We start with an antibody Fv, its heavy chain (HC) and light chain (LC) set against the strands of a bacterial (S)-ureidoglycine aminohydrolase cupin domain-containing protein.

The target: MSKVKIEKLSSEEQNKRNISNWPIWKKKRSRFDWFYEAEEECLILKGHVVVETDEGIFHLKKGDFVTFSQGLKCIWDIKEEIKKHYHFKE

The starting design: VH: EVQLVQSGAEVKKPGSSVKVSCKASGYNFSATIIHWVRQAPGQGLEWIGEIISLDGSTKYNQKFKDRATLTVDKSTSTAYMELSSLRSEDTAVYYCARGVQMPMGGSFLVWGQGTLVTVSS VL: DIQMTQSPSSVSASVGDRVTITCKASQSIYDNLAWYQQKPGKSPKLLIYKATNLESGVPSRFSDSGSGTDFTLTISSLQPEDFATYFCQQNRDSLLTFGGGTKVEIK

Every structure and every effect on binding here is a computed judgment, with nothing measured. Numbering runs sequentially along each chain.

In the middle, HC Met102 and Pro103 lie against an aromatic patch that includes target Trp25 and Phe88, while HC Ile33, Ile52 and Leu54 gather around target Phe35. Elsewhere, charges pair up: HC Arg98 with target Glu37, HC Asp55 with target Lys73, and LC Asp31 with target Lys27. This design is our first reference, the best so far, and each variant is built on the reference of the moment.

## Variant 1: HC 28 and 98

We put phenylalanine in place of HC Asn28, which grazes target Gln70, and glutamine in place of HC Arg98, which forms a salt bridge with target Glu37. Versus the reference, the pair is predicted to bind worse. The variant cannot be placed reliably on the target. The lost charge is a plausible cause, though the edits aren't separated.

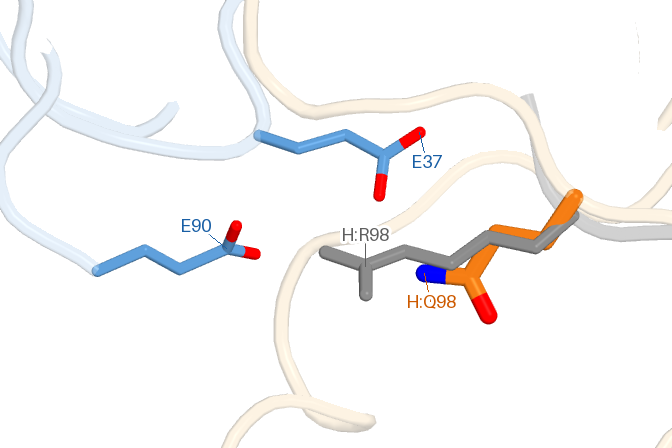
Glutamine in place of HC Arg98, laid onto the earlier pose, with the old side chain gray, the new one orange, and target Glu37 and Glu90 blue. These views use one predicted model apiece and draw its polar contacts as dashes; a bond that most other predictions lack is treated as absent in the text.

## Variant 2: HC 55 and LC 31

Now take tryptophan in place of HC Asp55 and tyrosine in place of LC Asp31. These aspartates pair with target Lys73 and Lys27, respectively. My read is a large predicted loss in affinity. No trustworthy pose emerges, but bulky neutral rings may be poor substitutes for acids beside lysines.

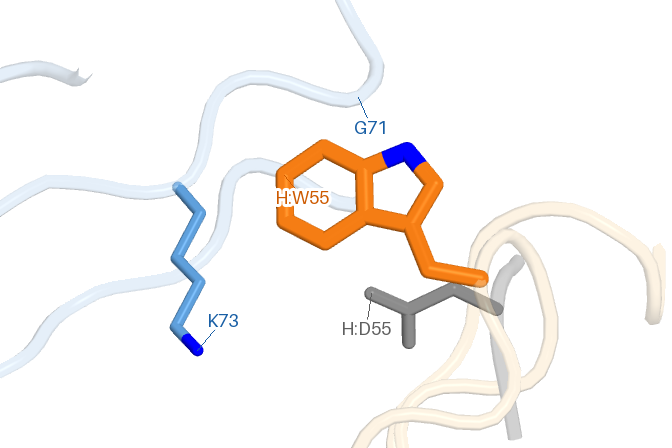
Tryptophan in place of HC Asp55, with target Gly71 and Lys73.

## Variant 3: HC 33

Next comes leucine in place of HC Ile33, which rests against target Phe35 and Glu37. Once it is introduced, the modelled interaction strengthens, and this becomes the reference. Leucine stays against Phe35 and adds a backbone hydrogen bond to Glu37. Farther off, LC Tyr30 meets target Ser30, and LC Lys50 loses its hydrogen bond to the backbone of target Lys26. Moving the side chain's branch outward may let the loop settle more comfortably.

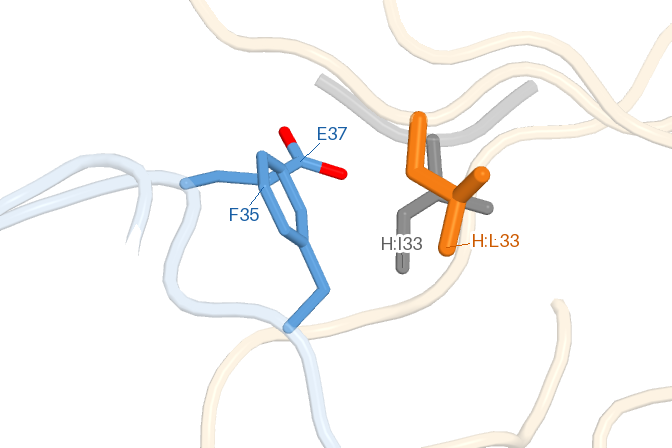
Leucine in place of HC Ile33, with target Phe35 and Glu37.

## Variant 4: HC 52

Consider arginine in place of HC Ile52, which leans on target Phe35 and Lys73. In predicted binding, the advantage goes to the reference, by a wide margin. The new pose is uncertain, but a positive charge probably suits neither the nonpolar ring nor the neighboring lysine.

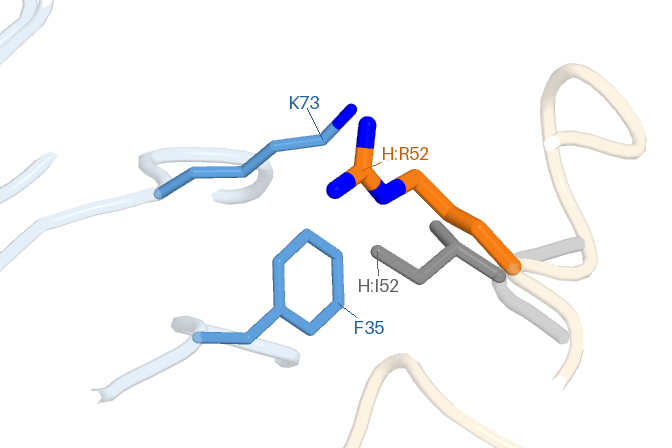
Arginine in place of HC Ile52, laid onto the earlier pose, with target Phe35 and Lys73.

## Variant 5: HC 27 and LC 31

Here we have arginine in place of HC Tyr27, which just brushes target Glu37, and serine in place of LC Asp31, which engages target Lys27 and Ser30. Against the reference, this is expected to bind far worse. Neither new residue keeps a stable contact, HC Thr32 loses its hydrogen bond to target Glu37, and LC Tyr30 leaves target Ser30. Either edit could be unsettling its loop.

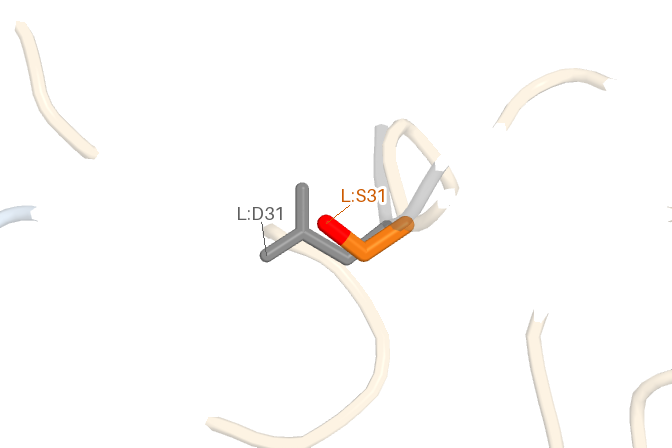
Serine in place of LC Asp31, with the old binder laid onto the new pose.

## Variant 6: HC 106

What about serine in place of HC Gly106, at the fringe of target Trp34? I read the prediction as probably no real difference, so glycine stays. Serine makes the same glancing contact, suggesting room for a small side chain but little for it to do.

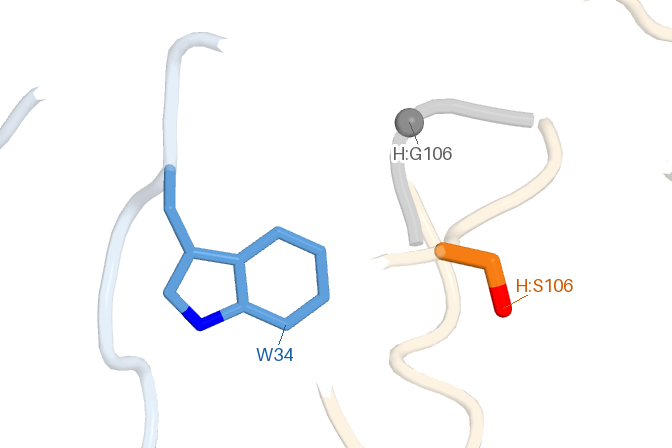
Serine in place of HC Gly106 near target Trp34, with the old binder laid onto the new pose.

## Variant 7: HC 27

This time it's proline in place of HC Tyr27, with its faint touch on target Glu37. With proline in, the computed interaction weakens sharply. Proline has no lasting contact, and the bond from HC Thr32 to target Glu37 disappears again. Since both replacements of this tyrosine share that loss, I infer that it supports the loop.

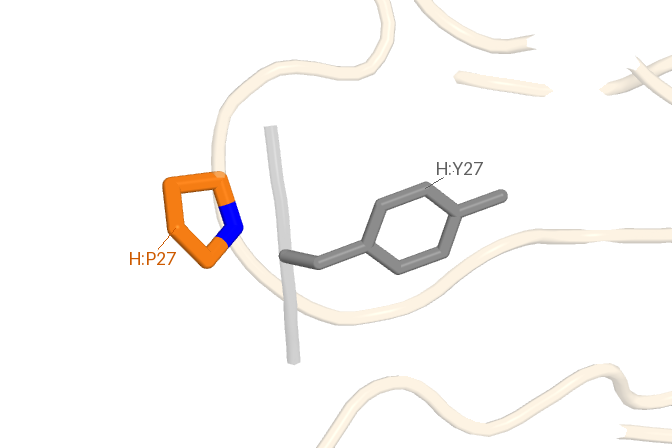
Proline in place of HC Tyr27, with the old binder laid onto the new pose.

## Variant 8: LC 30

We try aspartate in place of LC Tyr30, which lies against target Ser30 and Arg31. The predicted contest is a tie, and the reference stands. Aspartate sits against target Lys28, and LC Lys50 regains its bond to target Lys26, but LC Asp31 gives up its salt bridge to target Lys27. The gains and losses may cancel.

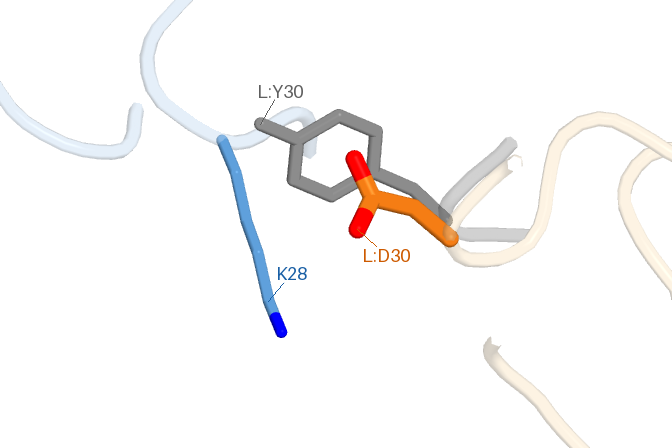
Aspartate in place of LC Tyr30 near target Lys28, with the old binder laid onto the new pose.

## Variant 9: HC 98

Now for asparagine in place of HC Arg98, the charged partner of target Glu37. Compared with the reference, it is predicted to bind worse. Asparagine scarcely reaches the glutamate, which also loses its bond from HC Thr32. As with the earlier glutamine, a shorter, neutral side chain seems unable to do arginine's job.

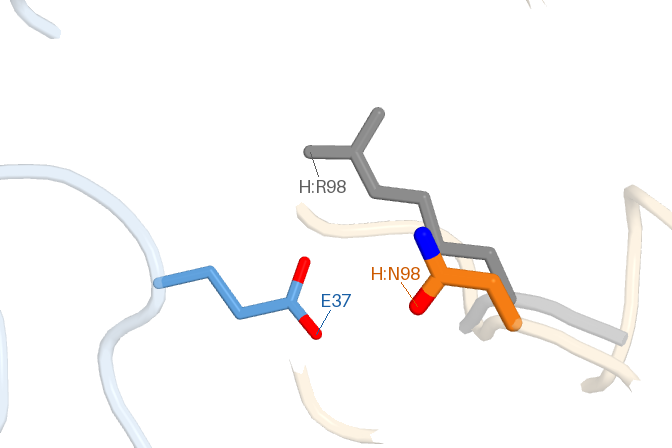
Asparagine in place of HC Arg98, with target Glu37.

## Variant 10: HC 32

Take tryptophan in place of HC Thr32, which hydrogen-bonds to target Glu37. My reading of the prediction is probably a loss in affinity. The ring only skims target Phe35 and Glu37, the hydrogen bond goes, and LC Asp31 parts from target Lys27. A small hydroxyl-bearing residue seems to fit better.

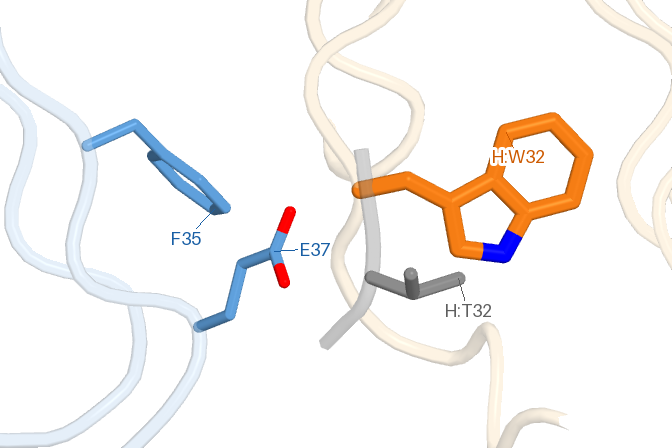
Tryptophan in place of HC Thr32, with target Phe35 and Glu37.

## Variant 11: HC 30 and 101

We combine aspartate in place of HC Ser30, which grazes target Gln70, with serine in place of HC Gln101, which touches target Phe88 and hydrogen-bonds to the backbone of target Glu37. Once both are in, the modelled interaction weakens. The aspartate finds no steady partner, and the serine keeps only Phe88. Lost reach may matter, though either edit could be responsible.

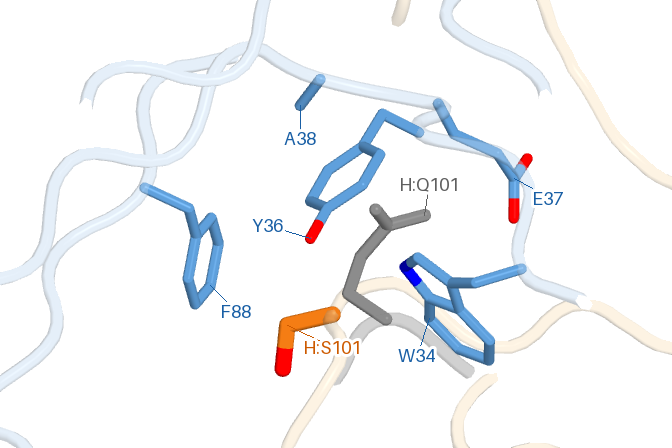
Serine in place of HC Gln101, with target residues including Glu37 and Phe88.

## Variant 12: LC 30 and 92

Aspartate in place of LC Tyr30 returns, joined by glutamate in place of LC Arg92. The tyrosine rests on target Ser30 and Arg31, and the arginine shares a main-chain hydrogen bond with target Asp33. The predicted advantage goes to the variant, our new reference. LC Asp30 forms a salt bridge with target Lys28, and LC Glu92 takes over target Lys27 from LC Asp31. Since the aspartate alone ties, the glutamate appears to tip the balance in this pairing, probably by matching the lysine's charge.

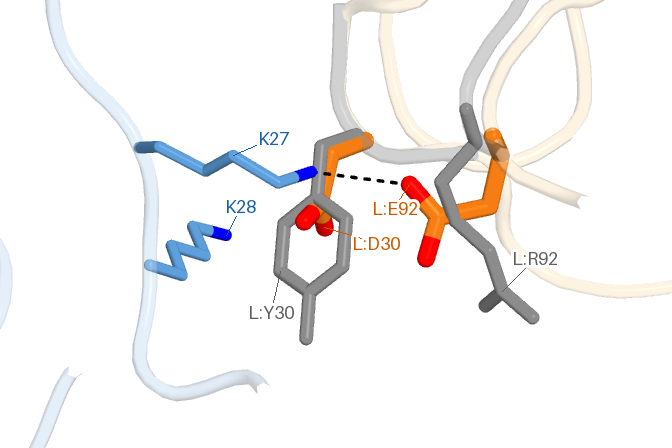
Aspartate in place of LC Tyr30 and glutamate in place of LC Arg92 near target Lys27 and Lys28, with the old binder laid onto the new pose.

## Variant 13: HC 33 and 103

Next are serine in place of HC Leu33, which contacts target Phe35 and Glu37, and tyrosine in place of HC Pro103, nestled among target Trp25, Lys84, Tyr86 and Phe88. Versus the reference, computed binding is far worse. With no dependable pose, I can only suggest that serine gives up nonpolar surface or that tyrosine crowds a snug site.

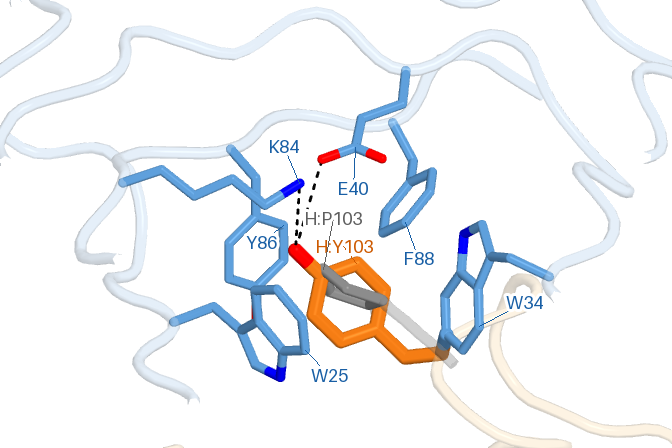
Tyrosine in place of HC Pro103, with target residues including Trp25, Lys84, Tyr86 and Phe88.

## Variant 14: LC 50

Consider aspartate in place of LC Lys50, which lies along target Trp25 and bonds to the backbone of target Lys26. My read here is a large drop in predicted affinity. Yet aspartate hydrogen-bonds to Trp25 and pairs with target Lys27, which LC Asp31 and Asn32 also engage. Meanwhile, LC Glu92 loses that lysine, and LC Asp30 no longer rests on target Lys28. The reshuffle may be costly, but the contacts don't explain so large a drop.

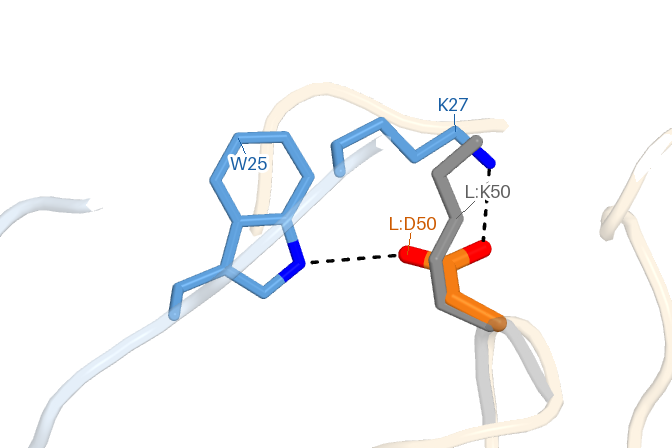
Aspartate in place of LC Lys50 near target Trp25 and Lys27, with the old binder laid onto the new pose.

## Variant 15: HC 32 and 103

We put valine in place of HC Thr32, the hydrogen-bond partner of target Glu37, and arginine in place of HC Pro103, in the target's aromatic patch. With these introduced, the predicted interaction weakens. Valine lacks the hydroxyl for that bond, and arginine retains only target Tyr86. Either loss could account for it.

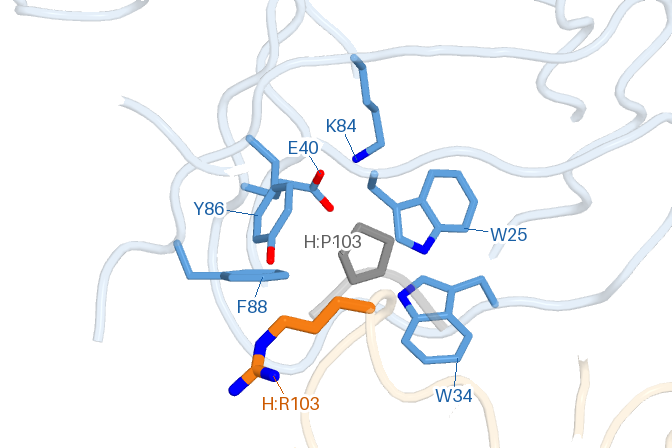
Arginine in place of HC Pro103, with target residues including Trp25, Lys84, Tyr86 and Phe88.

## Variant 16: HC 33 and 98

Now take phenylalanine in place of HC Leu33, against target Phe35 and Glu37, and leucine in place of HC Arg98, which by now bridges to target Glu37 and Glu90. The computed advantage lies heavily with the reference. The new ring shifts to target Phe32, and the new leucine holds nothing steadily. Extra bulk and missing charge are both plausible causes.

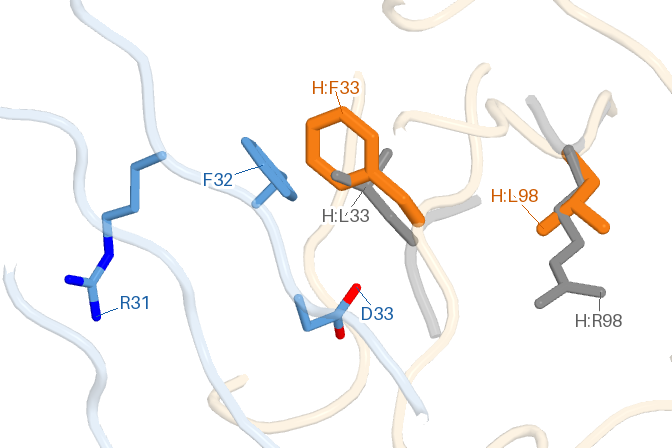
Phenylalanine in place of HC Leu33 and leucine in place of HC Arg98, with target Arg31, Phe32 and Asp33 and the old binder laid onto the new pose.

## Variant 17: LC 32

Here is aspartate in place of LC Asn32, which only brushes target Lys27. Versus the reference, it is predicted to bind better, and we keep it. Aspartate forms a salt bridge with that lysine while LC Glu92 holds on. HC Pro103 also gains a backbone hydrogen bond to target Trp25, and LC Asp30 bonds to the backbone of target Lys28. The likely benefit is a complementary charge with almost no change in shape.

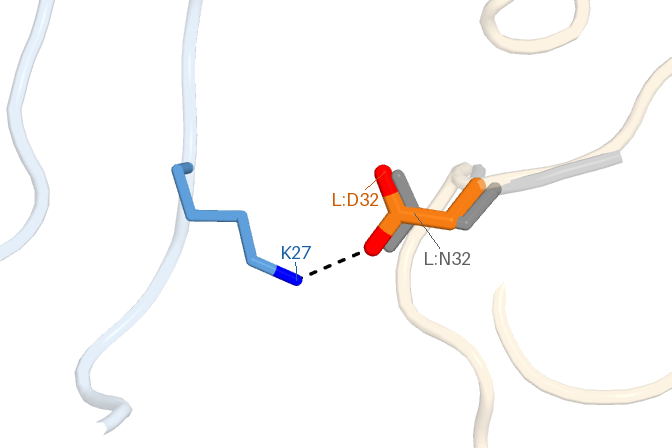
Aspartate in place of LC Asn32, with target Lys27.

## What the target wants

That variant is the overall best: VH: EVQLVQSGAEVKKPGSSVKVSCKASGYNFSATLIHWVRQAPGQGLEWIGEIISLDGSTKYNQKFKDRATLTVDKSTSTAYMELSSLRSEDTAVYYCARGVQMPMGGSFLVWGQGTLVTVSS VL: DIQMTQSPSSVSASVGDRVTITCKASQSIDDDLAWYQQKPGKSPKLLIYKATNLESGVPSRFSDSGSGTDFTLTISSLQPEDFATYFCQQNEDSLLTFGGGTKVEIK

It carries leucine in place of HC Ile33, aspartate in place of both LC Tyr30 and LC Asn32, and glutamate in place of LC Arg92. It is predicted to bind far better than the start, with moderate confidence in the modelled interface.

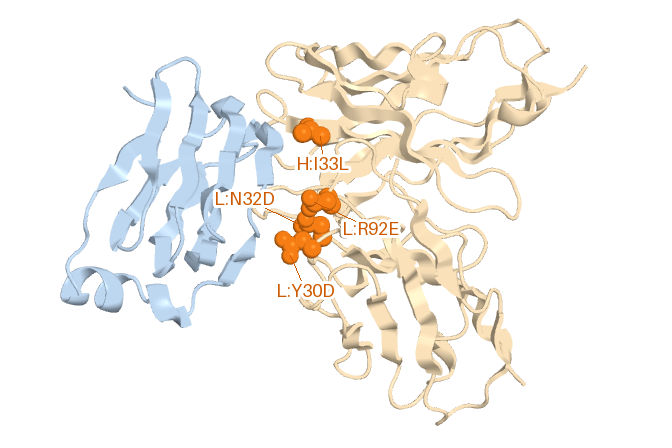
The final complex, with the target pale blue, the binder pale orange and the side chains that differ from the start as orange spheres.

The predictions favor a nonpolar center: leucine at HC 33 and isoleucine at HC 52 against target Phe35, and compact proline at HC 103 in the aromatic patch. Around target Glu37, they favor arginine's length and charge at HC 98 and threonine's hydroxyl at HC 32, apparently supported by HC Tyr27. Facing target Lys27 and Lys28, they favor acids at LC 32 and 92, accompanied by one at LC 30.

They argue against charge or large rings in the center, and against stripping target Glu37 of its partners. Nor is an acid welcome everywhere near those lysines: at LC 50, the predictions strongly prefer lysine to aspartate.